# Fitting a helical minibinder to a DUF3575 domain-containing protein

An arginine near the start of the target chain stands out at the edge of a site rich in leucine, valine and glycine. The target is a DUF3575 domain-containing protein, and its partner is a 66-residue minibinder with two helices joined by a loop.

Target sequence: MKRATYLLSILGVLLFIGNTAKAQAPEYRPNYQFAAGLKFGGYENGVSAKYFMDEKTSLEAIAGLRSPHGLVITGLYELNVKAFNVEGFRFYYGFGAHLGAVGAGYYKRFNGDDQLYTGNKILLGADGVIGLEYVIPNSPIAVSLDLNPRLELATGPFFDIAPGLGVKYCFK

Starting binder: DERTIQILMMIEIAKYFLEILEFLYDYTADDDNGEPPSEEEKAFLAFVEKLIEEQKAYIAELEAQL

Predicted starting complex, target first:
């Protein structure tokens, strides 16, 4: 029924992320076009991918497991600028949306009391992002630290904001 | 070296994808109402199970390259 269709939609996005994550590139790429890796600390822990459509504009997708029993996919449209006039260092900001599936339980909030869901719920809402990313010299690794303000709409409305930490391998 | 780092990172990403697939399987198989899965849910579970097996094989392939 609708549950199976919803889960198929989530799976489709995950397969897209997984396919792009399999691309290979051997060298230091301070101006990479594609990077894939891990995302921690914020709302969810999981995988992420970032793709530059041009020198300044990127799309980031995050698929993560949300404790105690959930999965959330976030898509972000980001603008990137060189930070501190340092090669491989960029400041980014943007906006996007998230779609998730959660089961019953208490879910951590960073801006308020924990959110209780008494059964299976769909999460849907709007996101912002502001952060810094650094491609480590002489390596294919980028690290990032950001803040992700989030407005929950389907189970809300309510607002939250969380920090996040990313570690990505830079491809071409 | 860079190739080893790339392969190690791909392994970690693939392991997280495996955990996500296992979540999807468990979440779909766990019926809040105690109902058996629908025919659509059975088809989805079979498909996800296939993806889980493929992901495990992919991880093993990557580990063999180290």

All structures and binding effects here come from computation, and none is measured in a laboratory. Each candidate is compared with the parent sequence, meaning the best design so far. Replacements are always in the binder.

## Candidate 1

Problem: Quick check on Gln6→Tyr: predicted gain, loss, or wash?

Solution: A large gain. Gln6, in the binder's first helix, rests against target Tyr169. Tyrosine keeps that contact and adds target Pro26 and Phe171, probably because its broad ring suits this cluster of rings. Elsewhere, binder Tyr27 gains a hydrogen bond to the backbone of target Lys121. Tyr6 is carried forward.

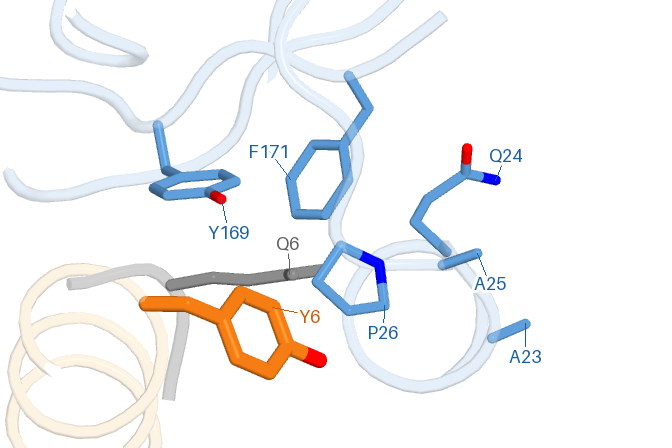
Gln6→Tyr, with the old side chain gray, the new one orange, and target residues including Pro26, Tyr169 and Phe171 blue. Dashes in these pictures mark polar contacts in a single prediction; the text follows the consensus of the predictions, so the two can differ.

## Candidate 2

Problem: Computed verdict on Leu24→Met?

Solution: Neutral. Methionine preserves this first-helix position's contact with target Leu71 and reaches target Ile10 and Leu11. Binder Ile20 and Thr28 lose some packing, which may cancel the benefit. Leu24 stays.

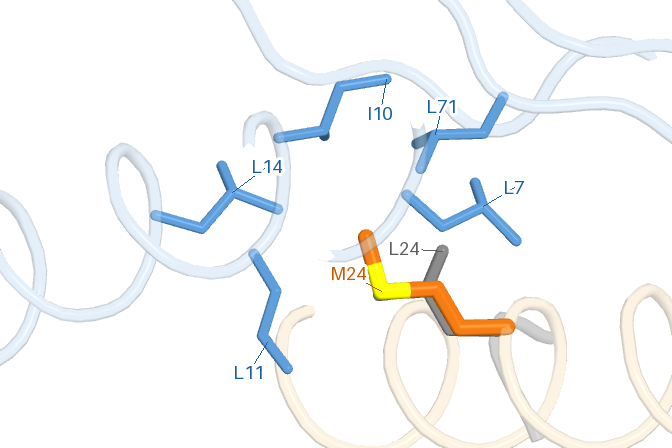
Leu24→Met beside target Ile10, Leu11 and Leu71.

## Candidate 3

Problem: Is the Met9→Gly variant predicted to retain less affinity than the parent sequence?

Solution: Yes, it retains less. Binder Met9 lies across target Val167, Lys168 and Tyr169, whereas glycine only grazes the last of these. Binder Ile5 loses contacts too. Removing the side chain probably leaves a gap, and glycine may also loosen the helix.

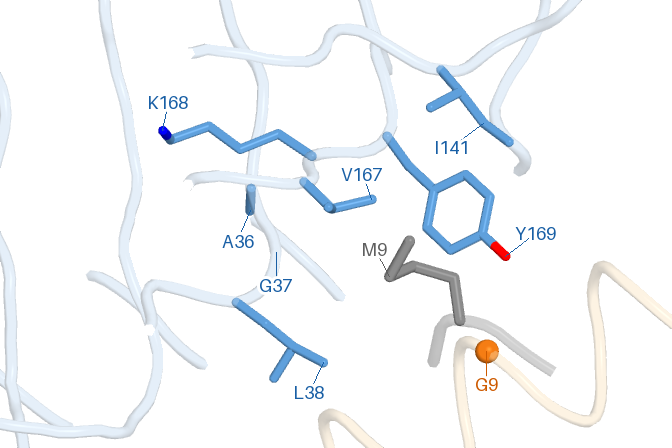
Met9→Gly beside target Val167, Lys168 and Tyr169.

## Candidate 4

Problem: Up, down, or flat: how does Glu41→Leu affect modelled binding?

Solution: Down. Glu41, in the binder's second helix, brushes target Arg3 and Ala4, while leucine finds no lasting partner. Losing a negative charge near the arginine may explain the cost.

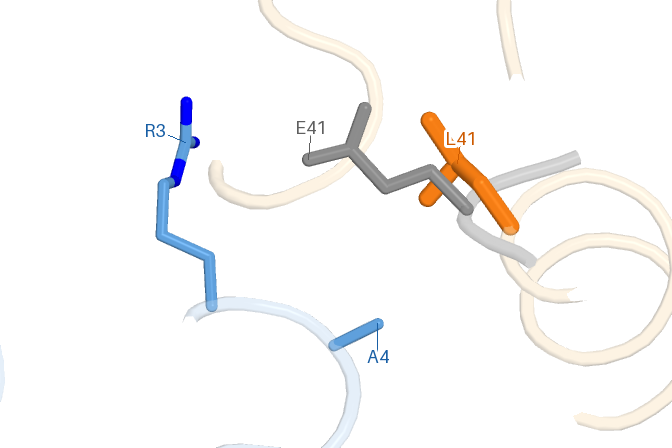
Glu41→Leu with target Arg3 and Ala4.

## Candidate 5

Problem: Tyr6→Glu, Ile13→Met and Phe44→Met together: predicted gain, loss, or wash?

Solution: A large loss. Binder Glu6 gives up target Pro26 and Phe171, and binder Met44 keeps target Leu7 but loses Leu8 and Leu11. Binder Met13 adds target Leu38. The missing aromatic rings are plausible causes, although no replacement is isolated here.

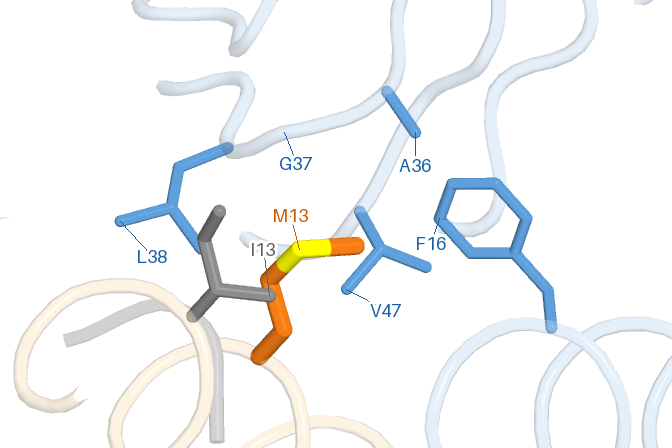
Ile13→Met beside target Ala36, Gly37, Leu38 and Val47.

## Candidate 6

Problem: Computed verdict on Phe23→Leu?

Solution: Strongly detrimental. In the first helix, binder Phe23 covers target His69, Gly70, Leu71 and Ala101. With leucine, the binder cannot be placed reliably. Both side chains are hydrophobic, so the ring's size and flatness probably matter.

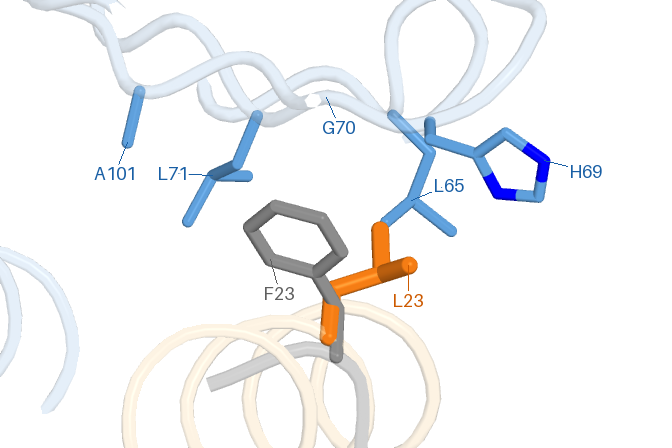
Phe23→Leu, overlaid on the parent's pose, with target His69, Gly70, Leu71 and Ala101.

## Candidate 7

Problem: With Glu12→Ser, Glu19→Asp and Asp31→Glu, is the binder expected to retain less affinity than the parent sequence?

Solution: Yes, far less. Binder Glu12 and Glu19 lean on target Leu38 and Leu65, respectively, and their shorter replacements scarcely reach them. Binder loop position 31 trades a faint contact with target Arg3 for one with Asn120. Glutamate's carbon stem may provide useful packing along the first helix, but the effects cannot be separated.

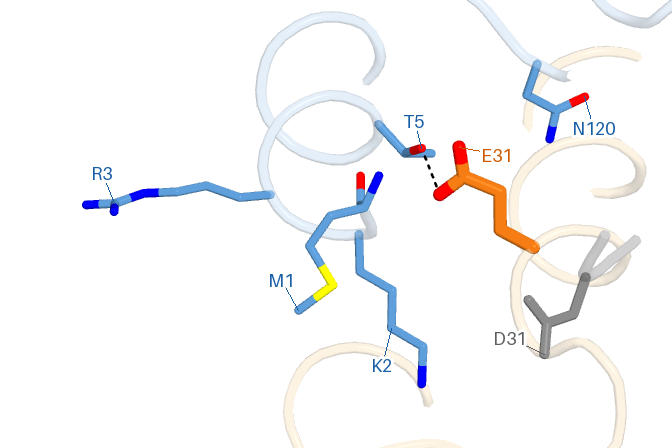
Asp31→Glu near target Arg3 and Asn120.

## Candidate 8

Problem: Up, down, or flat: how does Glu40→Trp affect predicted binding?

Solution: Sharply down. Glu40, early in the binder's second helix, only skims target Lys2 and Ala4, yet the tryptophan variant has no dependable placement. Such light contacts do not explain so large a drop.

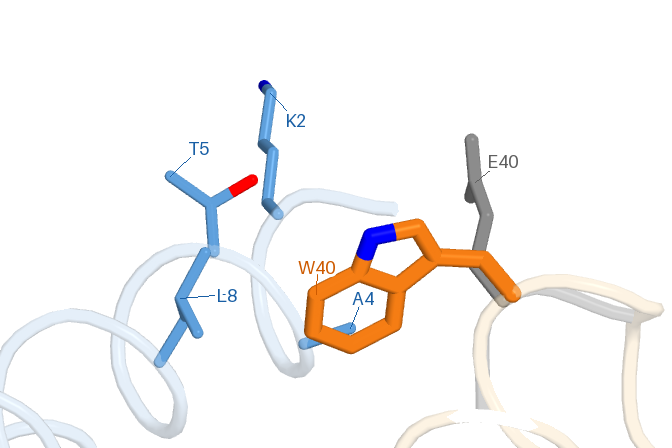
Glu40→Trp near target Lys2, Ala4, Thr5 and Leu8.

## Candidate 9

Problem: Quick check on Leu24→His: predicted gain, loss, or wash?

Solution: A large loss. Binder Leu24 meets target Leu71, and with histidine the arrangement of the complex becomes uncertain. Since methionine is tolerated, the likely trouble is a rigid, polar ring in hydrophobic surroundings.

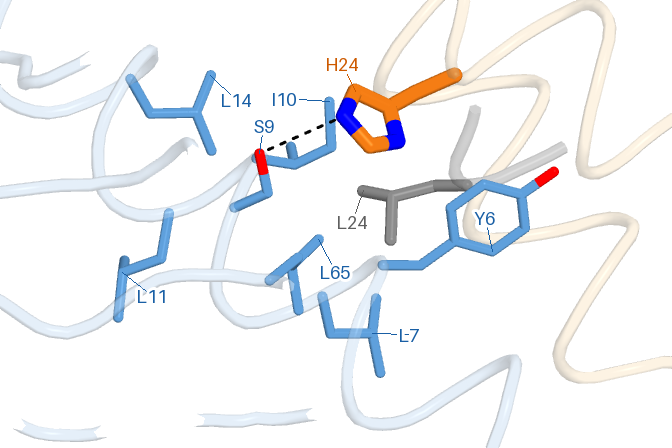
Leu24→His with target Leu7, Ile10, Leu11 and Leu14.

## Candidate 10

Problem: Computed verdict on Ile13→Gln, Thr28→Phe and Gln55→Asp?

Solution: Strongly detrimental. Binder Gln13 hydrogen-bonds to the backbone of target Gly37 but loses isoleucine's packing against Ala36 and Gly37. Binder Phe28 reaches target Ile10, while the backbone hydrogen bonds linking binder positions 27 and 28 to target Arg3 disappear. Binder position 55 loses a marginal contact with target Lys22. Any of these may contribute, and the new hydrogen bond does not rescue the combination.

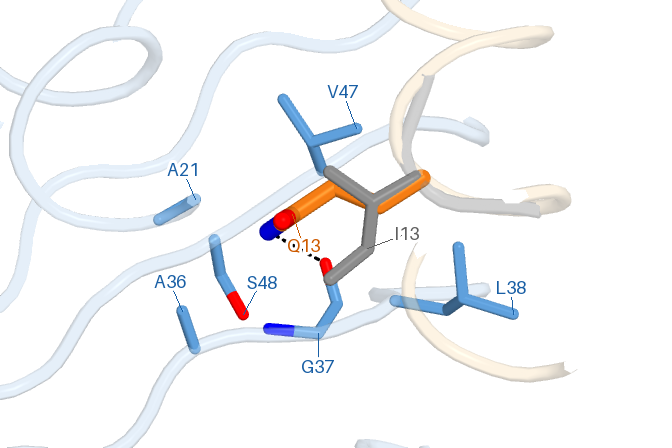
Ile13→Gln beside target Ala36, Gly37 and Val47.

## Candidate 11

Problem: Is the Phe44→Leu variant predicted to retain less affinity than the parent sequence?

Solution: Yes, it retains less. From the second helix, binder Phe44 spans target Leu7, Leu8 and Leu11. Leucine reaches only the first, as methionine does in candidate 5. Covering this face of the target helix appears to take a broader side chain.

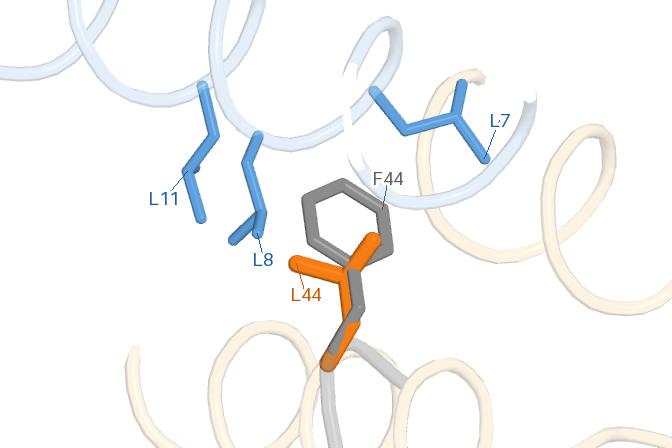
Phe44→Leu beside target Leu7, Leu8 and Leu11.

## Candidate 12

Problem: Up, down, or flat: how does Tyr27→Gln affect modelled binding?

Solution: Far down. Near the end of the first helix, binder Tyr27 nestles among target Leu7, Ala101, Val102 and Asn120, and hydrogen-bonds to the target backbone at Val102 and Lys121. The glutamine variant yields no trustworthy complex. Glutamine can form hydrogen bonds too, so the missing ring is the likelier cause.

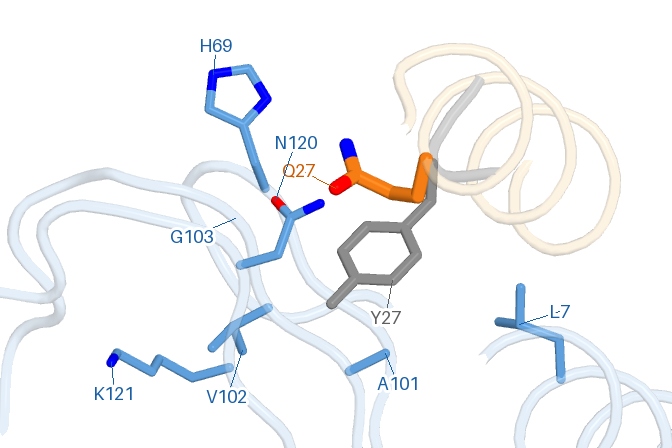
Tyr27→Gln, overlaid on the parent's pose, with target Leu7, Val102, Asn120 and Lys121.

## Candidate 13

Problem: Tyr6→Glu, Ile13→Phe and Ile20→Leu together: predicted gain, loss, or wash?

Solution: A large loss. In the parent sequence, these first-helix positions meet the target around Tyr169, Gly37 and Leu65, respectively. The variant's placement is too uncertain to read contacts from. Glu6 also appears in candidate 5, making it a suspect, but crowding by Phe13 or the altered branching of Leu20 could contribute.

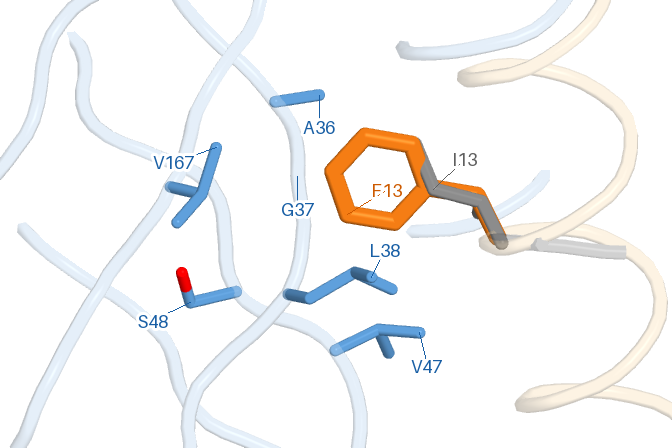
Ile13→Phe, overlaid on the parent's pose, with target Ala36, Gly37 and Val47.

## Candidate 14

Problem: Computed verdict on Ile20→Met?

Solution: Beneficial. Binder Ile20 sits between Leu14 on the target's helix and Ala63, Leu65 and Leu71 on its strands. Methionine keeps these partners and adds target Gly64, suggesting that a longer, unbranched chain settles closer to the strand. Binder Phe17 also picks up target Gly18. Met20 joins Tyr6 in the parent sequence.

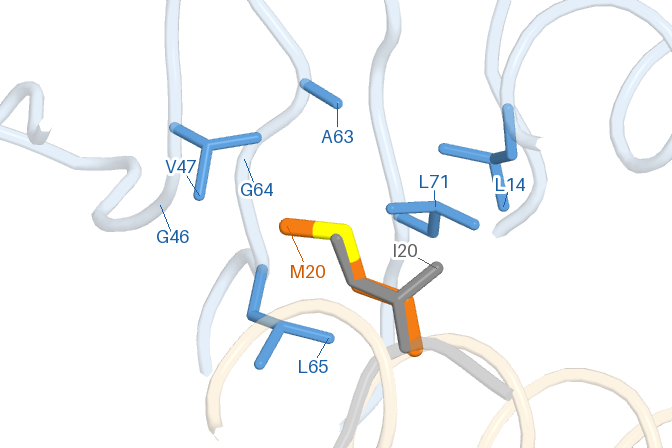
Ile20→Met among target Leu14, Ala63, Gly64, Leu65 and Leu71.

## Candidate 15

Problem: Is the Tyr6→Met variant expected to retain less affinity than the parent sequence?

Solution: Yes, it retains less. Methionine keeps target Tyr169 but misses Pro26 and Phe171, just as glutamine and glutamate do. Hydrophobic character alone seems a poor substitute for tyrosine's shape.

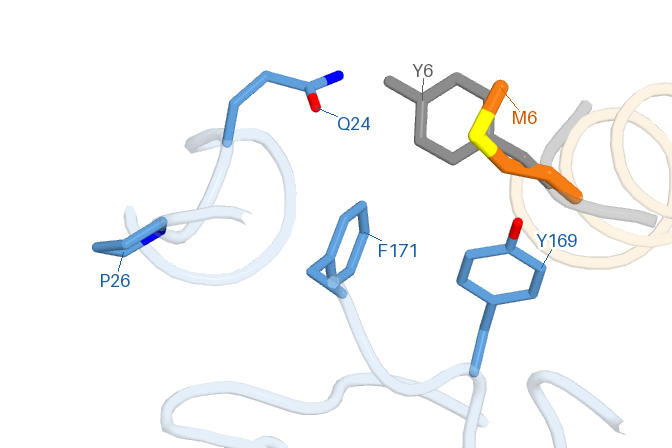
Tyr6→Met beside target Pro26, Tyr169 and Phe171.

## Candidate 16

Problem: Up, down, or flat: how does Glu40→Tyr affect predicted binding?

Solution: Steeply down. In the current parent sequence, binder Glu40 forms a salt bridge with target Lys2. The tyrosine variant, like the tryptophan one, settles into no convincing position. Both exchange negative charge for aromatic bulk, and either change could be responsible.

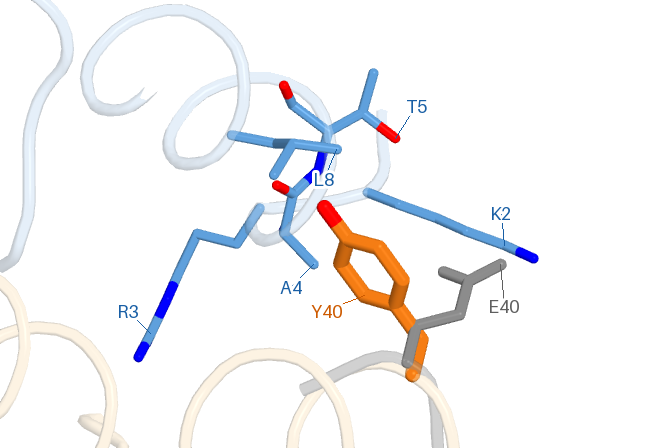
Glu40→Tyr, overlaid on the parent's pose, with target Lys2, Arg3 and Ala4.

## Candidate 17

Problem: Ile13→Met, Leu21→Tyr and Tyr27→Phe together: predicted gain, loss, or wash?

Solution: A gain. Binder Met13 keeps target Ala36, Gly37 and Val47. Where binder Leu21 hardly reaches target Leu11, tyrosine lies along Leu11, Leu14 and Leu15. Binder Phe27 preserves the ring's packing but, lacking a hydroxyl, drops the hydrogen bonds to target Val102 and Lys121. Those bonds appear dispensable here. Wider coverage at position 21 may drive the gain, though no candidate tests it alone. All three replacements are carried forward.

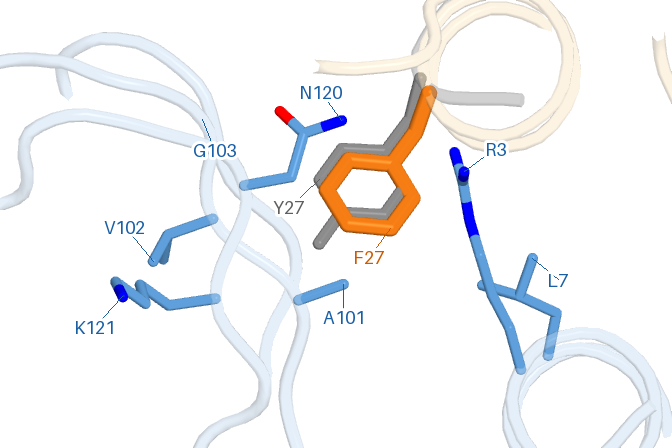
Tyr27→Phe among target Leu7, Ala101, Val102, Asn120 and Lys121.

## Candidate 18

Problem: Computed verdict on Thr28→Gln?

Solution: Neutral. At the end of the binder's first helix, glutamine keeps threonine's contact with target Leu7 and adds Ala4. Binder Glu40 gains a salt bridge to target Lys2, but binder Asp30 and Asp32 lose hydrogen bonds with target Asn120. These shifts may offset each other, and Thr28 stays.

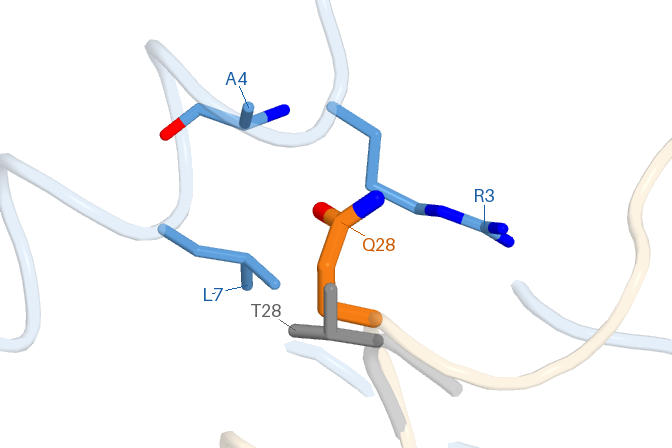
Thr28→Gln beside target Arg3, Ala4 and Leu7.

## What the target wants from a binder

Candidate 17 is the best design overall, with predicted binding far better than that of the starting binder. It carries Gln6→Tyr, Ile13→Met, Ile20→Met, Leu21→Tyr and Tyr27→Phe.

Final binder: DERTIYILMMIEMAKYFLEMYEFLYDFTADDDNGEPPSEEEKAFLAFVEKLIEEQKAYIAELEAQL

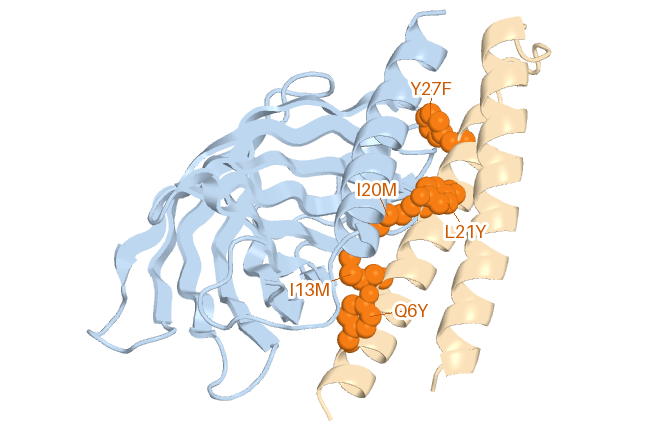
The final complex, with the target pale blue, the binder pale orange, and side chains that differ from the start as orange spheres.

The predictions favor a long hydrophobic face on the binder's first helix, anchored by aromatic rings: position 6 against target Pro26, Tyr169 and Phe171, position 23 over target Gly70 and Leu71, and position 27 between target Leu7 and Val102. From the second helix, a ring at position 44 covers the target's helical leucines.

Between these anchors, the predictions favor methionine at binder positions 9 and 20, where it reaches the target's strands, and leucine or methionine at 24. Binder Met13, Tyr21 and Phe27 are supported as a set. Near target Lys2 and Arg3, glutamate is preferred at binder positions 40 and 41.

The binder changes to avoid, according to the predictions, are exchanging aromatic anchors for smaller side chains, removing the side chain at 9, placing histidine at 24, and replacing the glutamates at 40 and 41 with bulky, uncharged residues.